Student: The target is Universal stress protein F from Rhodobacterales.

Target sequence: MFNTILVPVALDHTETIARKLEVARQLRGPEGRIIAVSVFEGIPTYVAEYAMVKPDRTKMLQEIRRAFDVALTGQEDVERVTLAGKPGVVIATYADEIGADLIVTGASRPGSEGYALGSTASRLARRAPCSVLVVR

Starting minibinder sequence: GKYPYTLYVYGPGYFIAIAANSEEEARKKATEVLKLLLKFRVRNGEPKAEFVLNLDGDKADVEFVPIDNQ

A model of the two together, with the target as the first chain:
């Protein structure tokens, strides 16, 4: 089946993470790796200036890792990676770097209709160097 | 990218972009993935079904056809 599977996770939609990981396990080969990927996009400059707030990148990354660890409680066989940048771009680039052969991703947000692709999923389908599976 | 063919498979609750070295390989991979996903759907309480893969160029639509069992 698949030997290296990336599973992008959205920390504001943790309800679907277990389902995506279960699908990945069904498609994984005997020695297969599953890597959960969280992407930190940062705060746009115009928001930071308007709010008069200086971003604390270290604290923000620590909070993302904490949320990531909570979301993956009981998922000890799953590797964890945090990337920075635009999700579709950095996930596809990382997939190429590690030789991933499948990306399992979900619909963008709750309430997304039917079979329409979210912006991340559609970018991955066009840019990824490997197969992409989108689950609801 | 690294593969000359991509088959785009559209199904209820799934979308699959299969990357392969040939159209025939893409169809075989798609069939294998769909069989596994169907087993997963049945395990989660959906009726037993077969699937029909309706090909149109680099795209395919999946229809799940319930099996009418006694």
């Amino acid at each position: 089946m698949f030997n290296t599977i990336l599973v992008p996770v959205a920390l504001d939609h943790t309800e679907t993470i277990a389902r995506k990981l279960e699908v990945a396990r069904q498609l994984r080969g005997p020695e297969g790796r599953i890597i959960a990927v969280s992407v930190f996009e940062g705060i746009p400059t115009y928001v930071a200036e308007y709010a008069m707030v200086k971003p604390d990148r270290t604290k923000m990354l620590q909070e993302i890792r904490r949320a990531f660890d909570v979301a993956l409680t009981g998922q000890e066989d799953v590797e964890r990676v945090t990337l920075a940048g635009k999700p579709g771009v950095v996930i596809a680039t990382y997939a190429d770097e590690i030789g991933a052969d499948l990306i399992v991703t979900g619909a963008s947000r709750p309430g997304s209709e039917g079979y329409a692709l979210g912006s991340t999923a559609s970018r991955l389908a066009r840019r990824a160097p490997c197969s992409v599976l989108v689950v609801r | 990218g690294k593969y000359p063919y991509t088959l785009y498979v559209y199904g209820p609750g799934y979308f699959i972009a299969i990357a392969a070295n040939s159209e025939e390989e893409a169809r075989k991979k798609a069939t294998e993935v769909l069989k596994l996903l169907l087993k997963f759907r049945v395990r989660n309480g959906e009726p037993k079904a077969e699937f029909v893969l309706n090909l149109d160029g680099d795209k395919a639509d999946v229809e799940f056809v319930p099996i009418d069992n006694q």

Every structure and outcome here is a computed prediction, not an experimental measurement.

What happens when the binder takes F15L and A17S together?

Tutor: Predicted affinity is lower. In the starting binder, both residues sit on strand 2 and form backbone hydrogen bonds with the target, F15 to V134 and A17 to V132. The F15 ring also rests against target L117 and V134. The mutant cannot be placed reliably on the target, and neither mutation can be blamed alone. The starting sequence remains the working design.

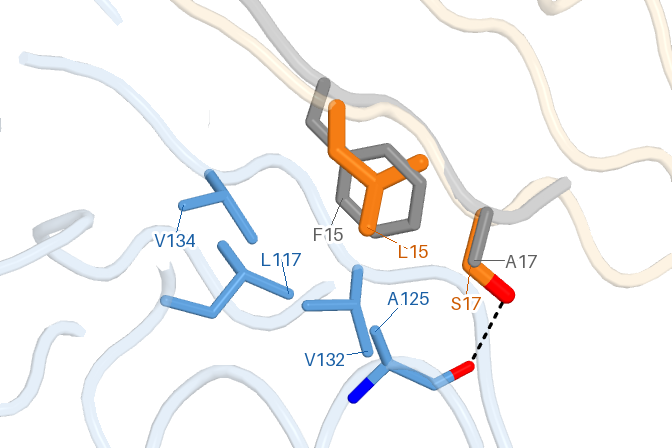
F15L and A17S near target L117, A125, V132 and V134, with old side chains gray, new ones orange and target residues blue. The close-ups each come from a single predicted structure, whose polar contacts are dashed; some don't hold up in repeat predictions, and the text doesn't count them.

Student: What about G11I, on the binder's strand 1?

Tutor: It is predicted to improve binding greatly, and this mutant becomes the working design. Neither glycine nor isoleucine keeps a consistent contact with the target here, though binder Y14 gains one with target V23. Isoleucine favors strand geometry much more than flexible glycine does, so it may steady the binder's sheet and help position the neighboring strand.

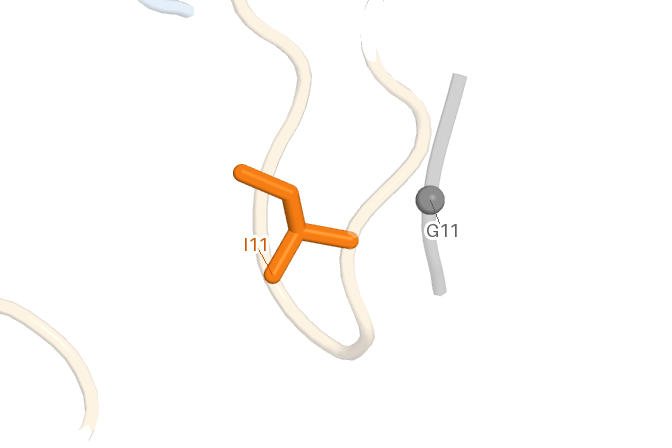
G11I on the binder, with no target residue close enough to be drawn.

Student: With I11 in place, how does A17W fare?

Tutor: The modelled interaction gets much weaker. Alanine makes the backbone hydrogen bond to target V132, whereas the tryptophan mutant has no dependable bound arrangement. Paired strands must lie close together, and such a large ring system may not fit beside them.

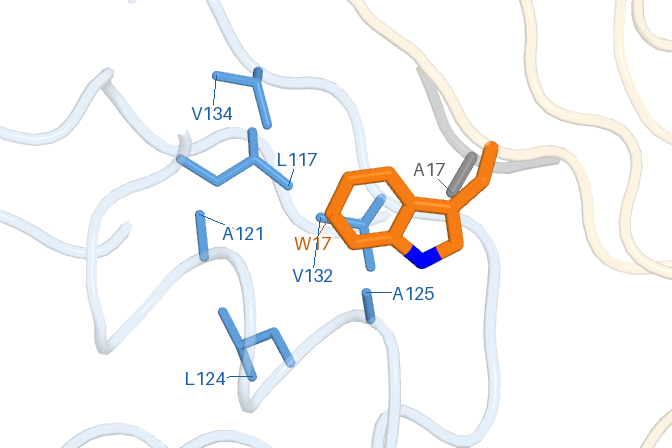
A17W among target L117, A121, L124, A125, V132 and V134.

Student: And A17F at the same position?

Tutor: That is predicted to impair binding. Phenylalanine keeps the backbone bond to target V132 and lays its ring against target A125 and V132. Elsewhere, binder F15 reaches target R136, while binder L37 loses target L27. Making room for the ring may disturb the fit further along the interface, so A17 stays.

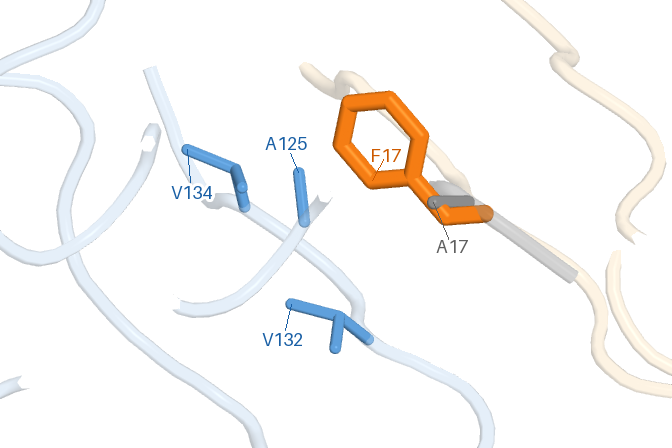
A17F beside target A125, V132 and V134.

Student: What does L36P do in the binder's helix 1?

Tutor: It is predicted to be strongly deleterious. Leucine lies against target M1 and L27, and its backbone hydrogen-bonds to target Q26. Proline only grazes Q26 and L27. Binder V33 picks up target L27, but binder Y14 loses target V23, and binder F40 loses target E22 and V23. Proline lacks the amide hydrogen a helix relies on, so distortion of the helix probably spreads the damage.

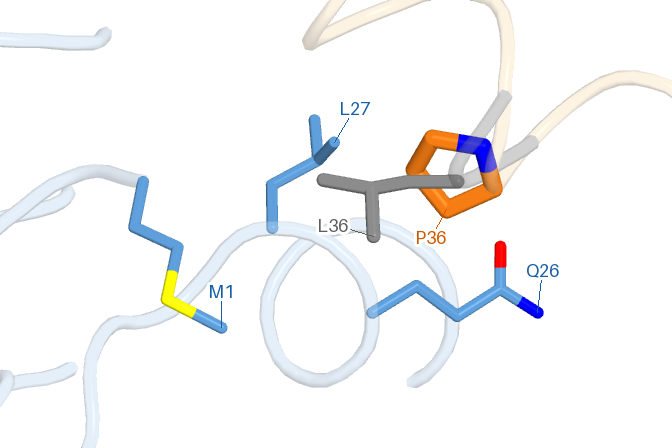
L36P with target M1, Q26 and L27.

Student: How about the next residue along, with L37F?

Tutor: Predicted affinity drops. In the working design, leucine touches L27 on a target helix. Phenylalanine meets L133 on a target strand instead, and binder Y14 loses its own contact with L133. The larger ring may be rearranging the hydrophobic packing without improving it.

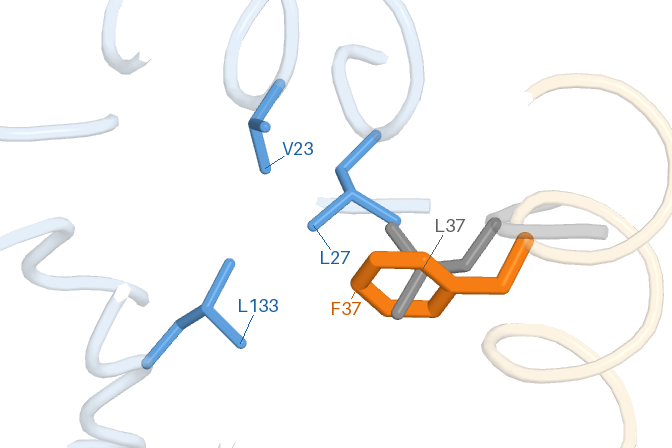
L37F near target V23, L27 and L133.

Student: What comes of G13Q, in the binder loop before strand 2?

Tutor: The modelled interaction weakens. The backbone hydrogen bond to target R136 survives, but binder E32 loses its hydrogen bond to the backbone of target M1, and binder L37 parts from target L27. Glycine allows turn shapes that are awkward for other residues, so glutamine might strain the loop and alter how the binder sits.

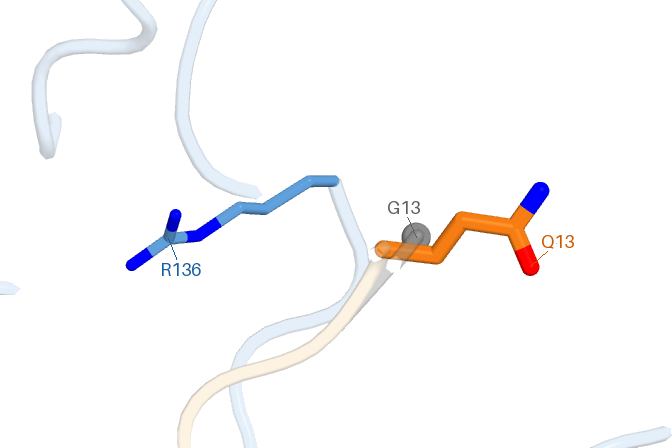
G13Q next to target R136.

Student: Suppose the binder takes Y8W and I16W together.

Tutor: Predicted affinity is far lower. Y8, on strand 1, has no lasting target contact, while I16, on strand 2, sits against target L133. With both tryptophans, no reliable binding position emerges. Crowding at the interface or within the binder is plausible, but the pair does not reveal which mutation matters more.

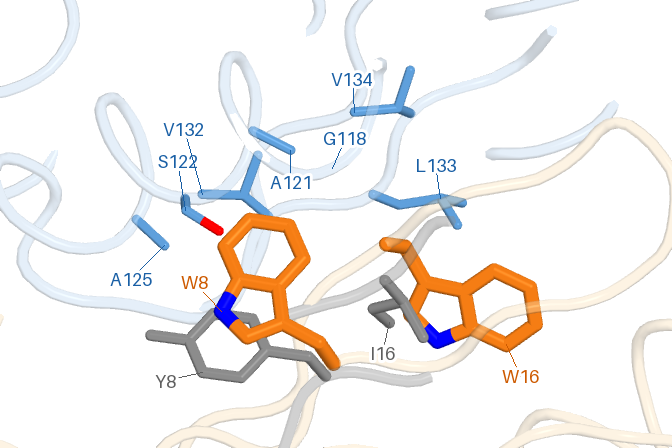
Y8W and I16W laid onto the working design's pose, near target residues including A121, A125, V132, L133 and V134.

Student: What is the effect of A19T, further along strand 2?

Tutor: It is predicted to be deleterious. Alanine nestles against target C130 and hydrogen-bonds through its backbone to target S131. Threonine retains these and adds hydrogen bonding to the backbone and side chain of S131, so the contacts do not explain the result. In general, a new hydrogen bond need not repay the cost of removing polar groups from water.

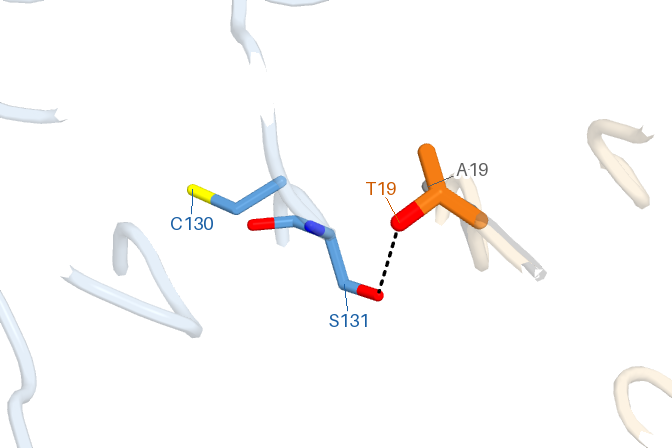
A19T beside target C130 and S131.

Student: Back on the binder's helix, what about L37S?

Tutor: That is predicted to impair binding severely. Leucine provides a hydrophobic contact with target L27, and the serine mutant has no trustworthy placement on the target. A small polar side chain probably leaves a gap in the packing, and serine also supports a helix less well.

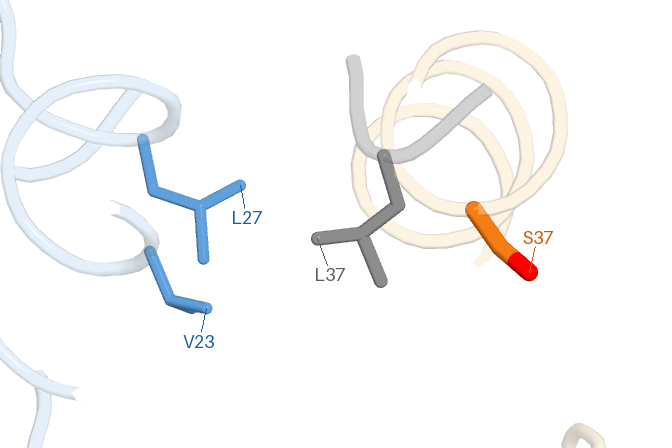
L37S with target V23 and L27.

Student: How do V33T and F40L do as a pair on that helix?

Tutor: The modelled interaction gets stronger, so both join G11I in the working design. Binder position 33 trades target F2 for L27. Leucine at 40 covers target E22, V23 and Q26, as phenylalanine does, and binder Y14 gives up target L133. The helix may seat more comfortably against the target's helix, but the contacts offer no clear cause, and neither mutation can take the credit alone.

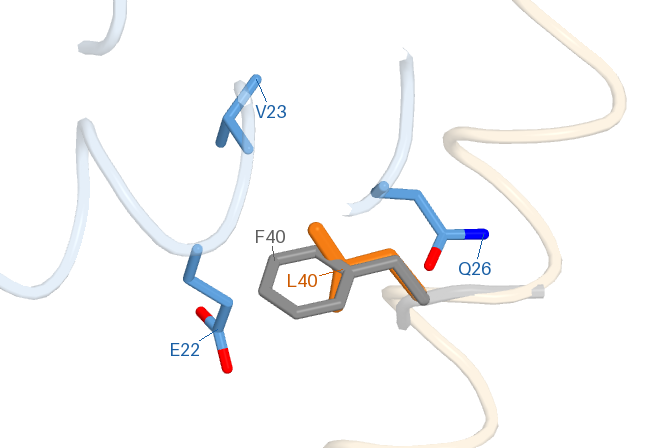
F40L against target E22, V23 and Q26.

Student: From that design, what do A19I and L37Y give?

Tutor: Much lower predicted affinity. Binder A19 ordinarily meets target C130 and S131, and binder L37 meets target L27, but where this mutant sits is too uncertain to assign contacts. Both mutations add bulk at the interface, so either or both may overfill the available space.

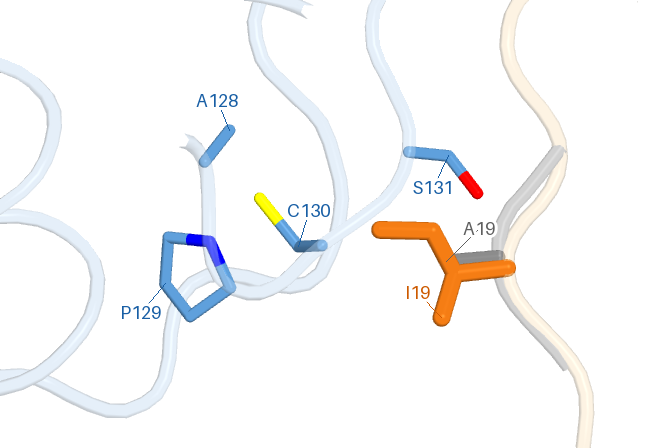
A19I laid onto the working design's pose, near target A128, P129, C130 and S131.

Student: And I16Y combined with L40N?

Tutor: Together they are predicted to be highly deleterious. Tyrosine keeps position 16 against target L133 and adds V132, and binder Y14 regains L133. Asparagine, however, holds none of leucine's contacts with target E22, V23 and Q26, and binder L36 and R43 lose their hydrogen bonds to Q26. This suggests that the short polar residue loosens the contact between the helices, though the tyrosine may contribute.

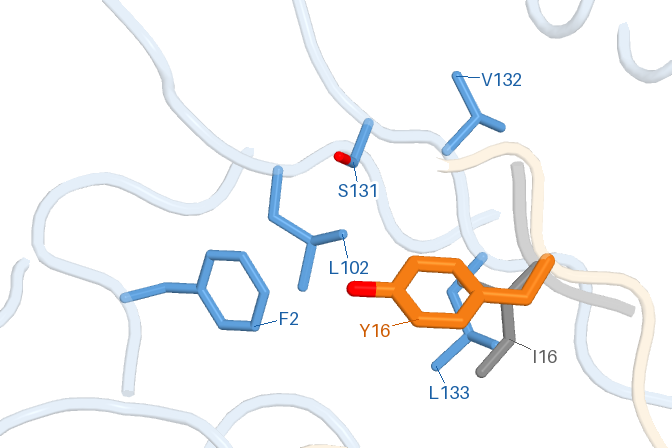
I16Y among target F2, L102, S131, V132 and L133.

Student: What happens with F15I plus L37V?

Tutor: The modelled interaction becomes far weaker. Isoleucine preserves the backbone bond and side-chain contact with target V134 and adds R136, while position 37 switches from target L27 to L133. The whole binder shifts, bringing its Y3 onto target R127 and P129 and its Y14 onto L133. Binder I16 leaves target L133, and binder A19 lets go of target C130 and S131. The new contacts apparently cannot make up for unseating that end of strand 2, whichever mutation drives the shift.

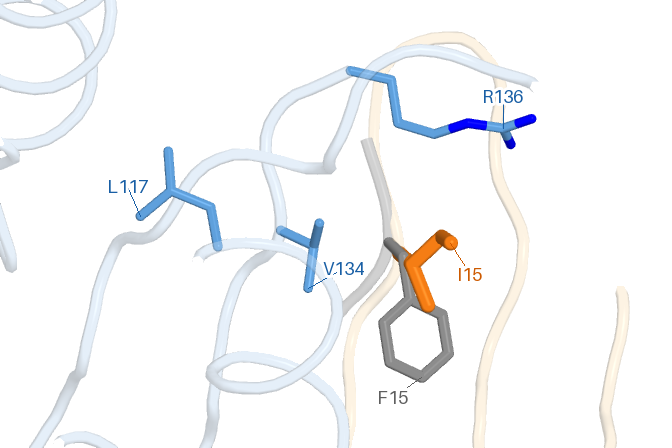
F15I with target L117, V134 and R136.

Student: How does I18Y, also on strand 2, turn out?

Tutor: It is predicted to impair binding. Isoleucine and tyrosine alike only brush target S131, and binder Y3 gains a contact with target P129. Those contacts do not account for the loss, which might instead arise within the binder's own fold.

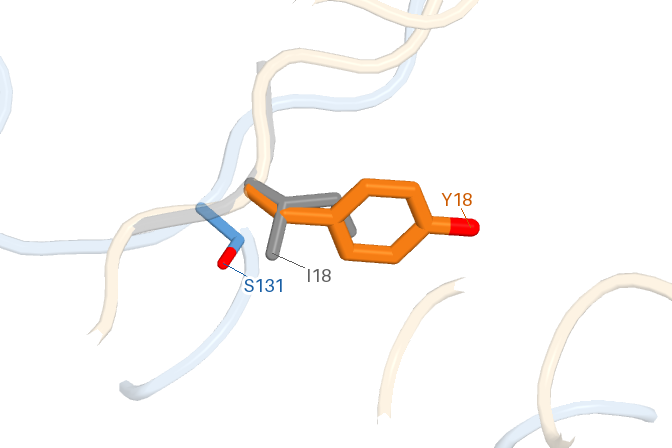
I18Y beside target S131.

Student: What does A17Y do?

Tutor: Predicted affinity falls sharply. In the working design, alanine touches target A125 and makes its backbone bond to target V132. Tyrosine keeps both and also leans on V132, while binder Y14 regains target L133. No lost contact explains the fall, but taken with phenylalanine and tryptophan, it suggests that this site cannot hold an aromatic ring without strain.

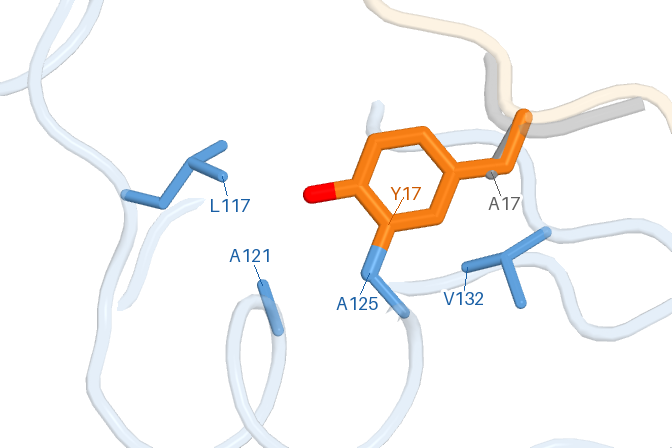
A17Y near target L117, A121, A125 and V132.

Student: And I16V?

Tutor: That is predicted to be about neutral. Valine rests on target L133 as isoleucine does, although binder E32 loses its hydrogen bond to the backbone of target M1. Both side chains are hydrophobic and beta-branched, which probably lets them do the same job on a strand. The working design keeps I16.

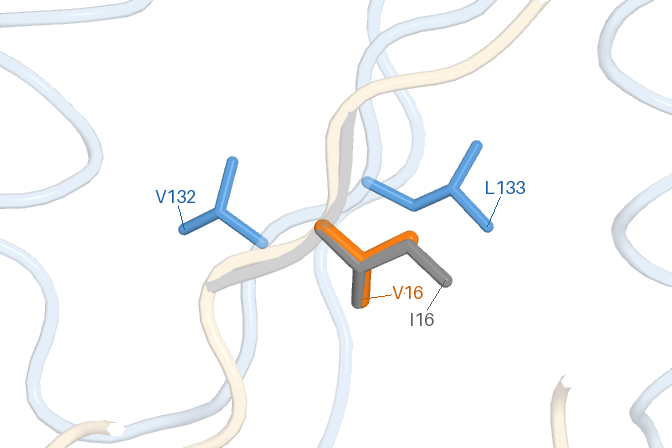
I16V with target V132 and L133.

Student: What about Y14L together with N44Y?

Tutor: The pair is predicted to impair binding greatly. On strand 2, binder Y14 bridges target V23 and V135, whereas leucine only skims target Y115, L133, V134 and V135. On helix 1, binder N44 hydrogen-bonds to target E22, which tyrosine scarcely reaches. The bond from binder E32 to target M1 goes too. Each mutation gives up an interaction, so both may share the blame.

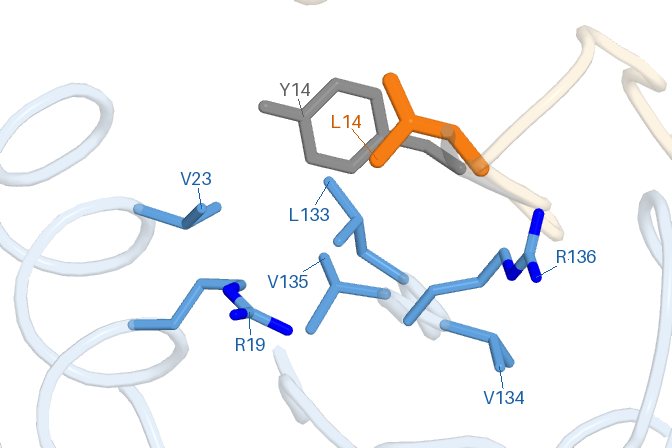
Y14L among target R19, V23, L133, V134, V135 and R136.

Student: Which design comes out best overall?

Tutor: The one carrying G11I, V33T and F40L. Its predicted affinity is far higher than the starting binder's, and its interface is modelled with confidence.

Its sequence is: GKYPYTLYVYIPGYFIAIAANSEEEARKKATETLKLLLKLRVRNGEPKAEFVLNLDGDKADVEFVPIDNQ

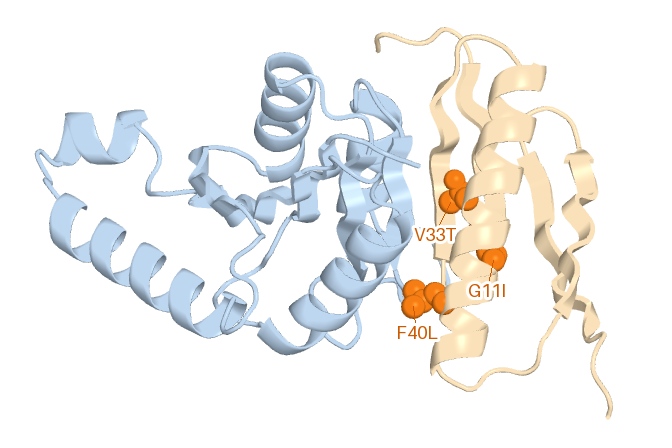
The whole final complex, with the target pale blue, the binder pale orange and the side chains that differ from the start as orange spheres.

Student: So what does this target want from a binder?

Tutor: The predictions favor a strand that pairs with the target's S131 to R136 stretch, through the backbones of binder G13, F15, A17 and A19. They prefer glycine in the loop at 13 and small alanines at 17 and 19. Position 16 accepts isoleucine or valine against target L133, and isoleucine does better than tyrosine at 18. The best design keeps aromatic Y14 against target V23 and V135, and F15 against V134, though their replacements appear only in double mutants.

Alongside the strand, they favor a helix that presents leucines at 36 and 37 to target L27, and a hydrophobic residue at 40 to target E22, V23 and Q26, with L40 and T33 the preferred pairing. Polar binder residues E32, R43 and N44 add hydrogen bonds to target M1, Q26 and E22, respectively. Away from the target, isoleucine is strongly preferred to glycine at binder position 11, probably because it supports the sheet.

The predictions argue against aromatic rings at 17, proline at 36, and either serine or phenylalanine at 37. Extra contacts alone are a poor guide, since several mutants gain them and still have lower predicted affinity.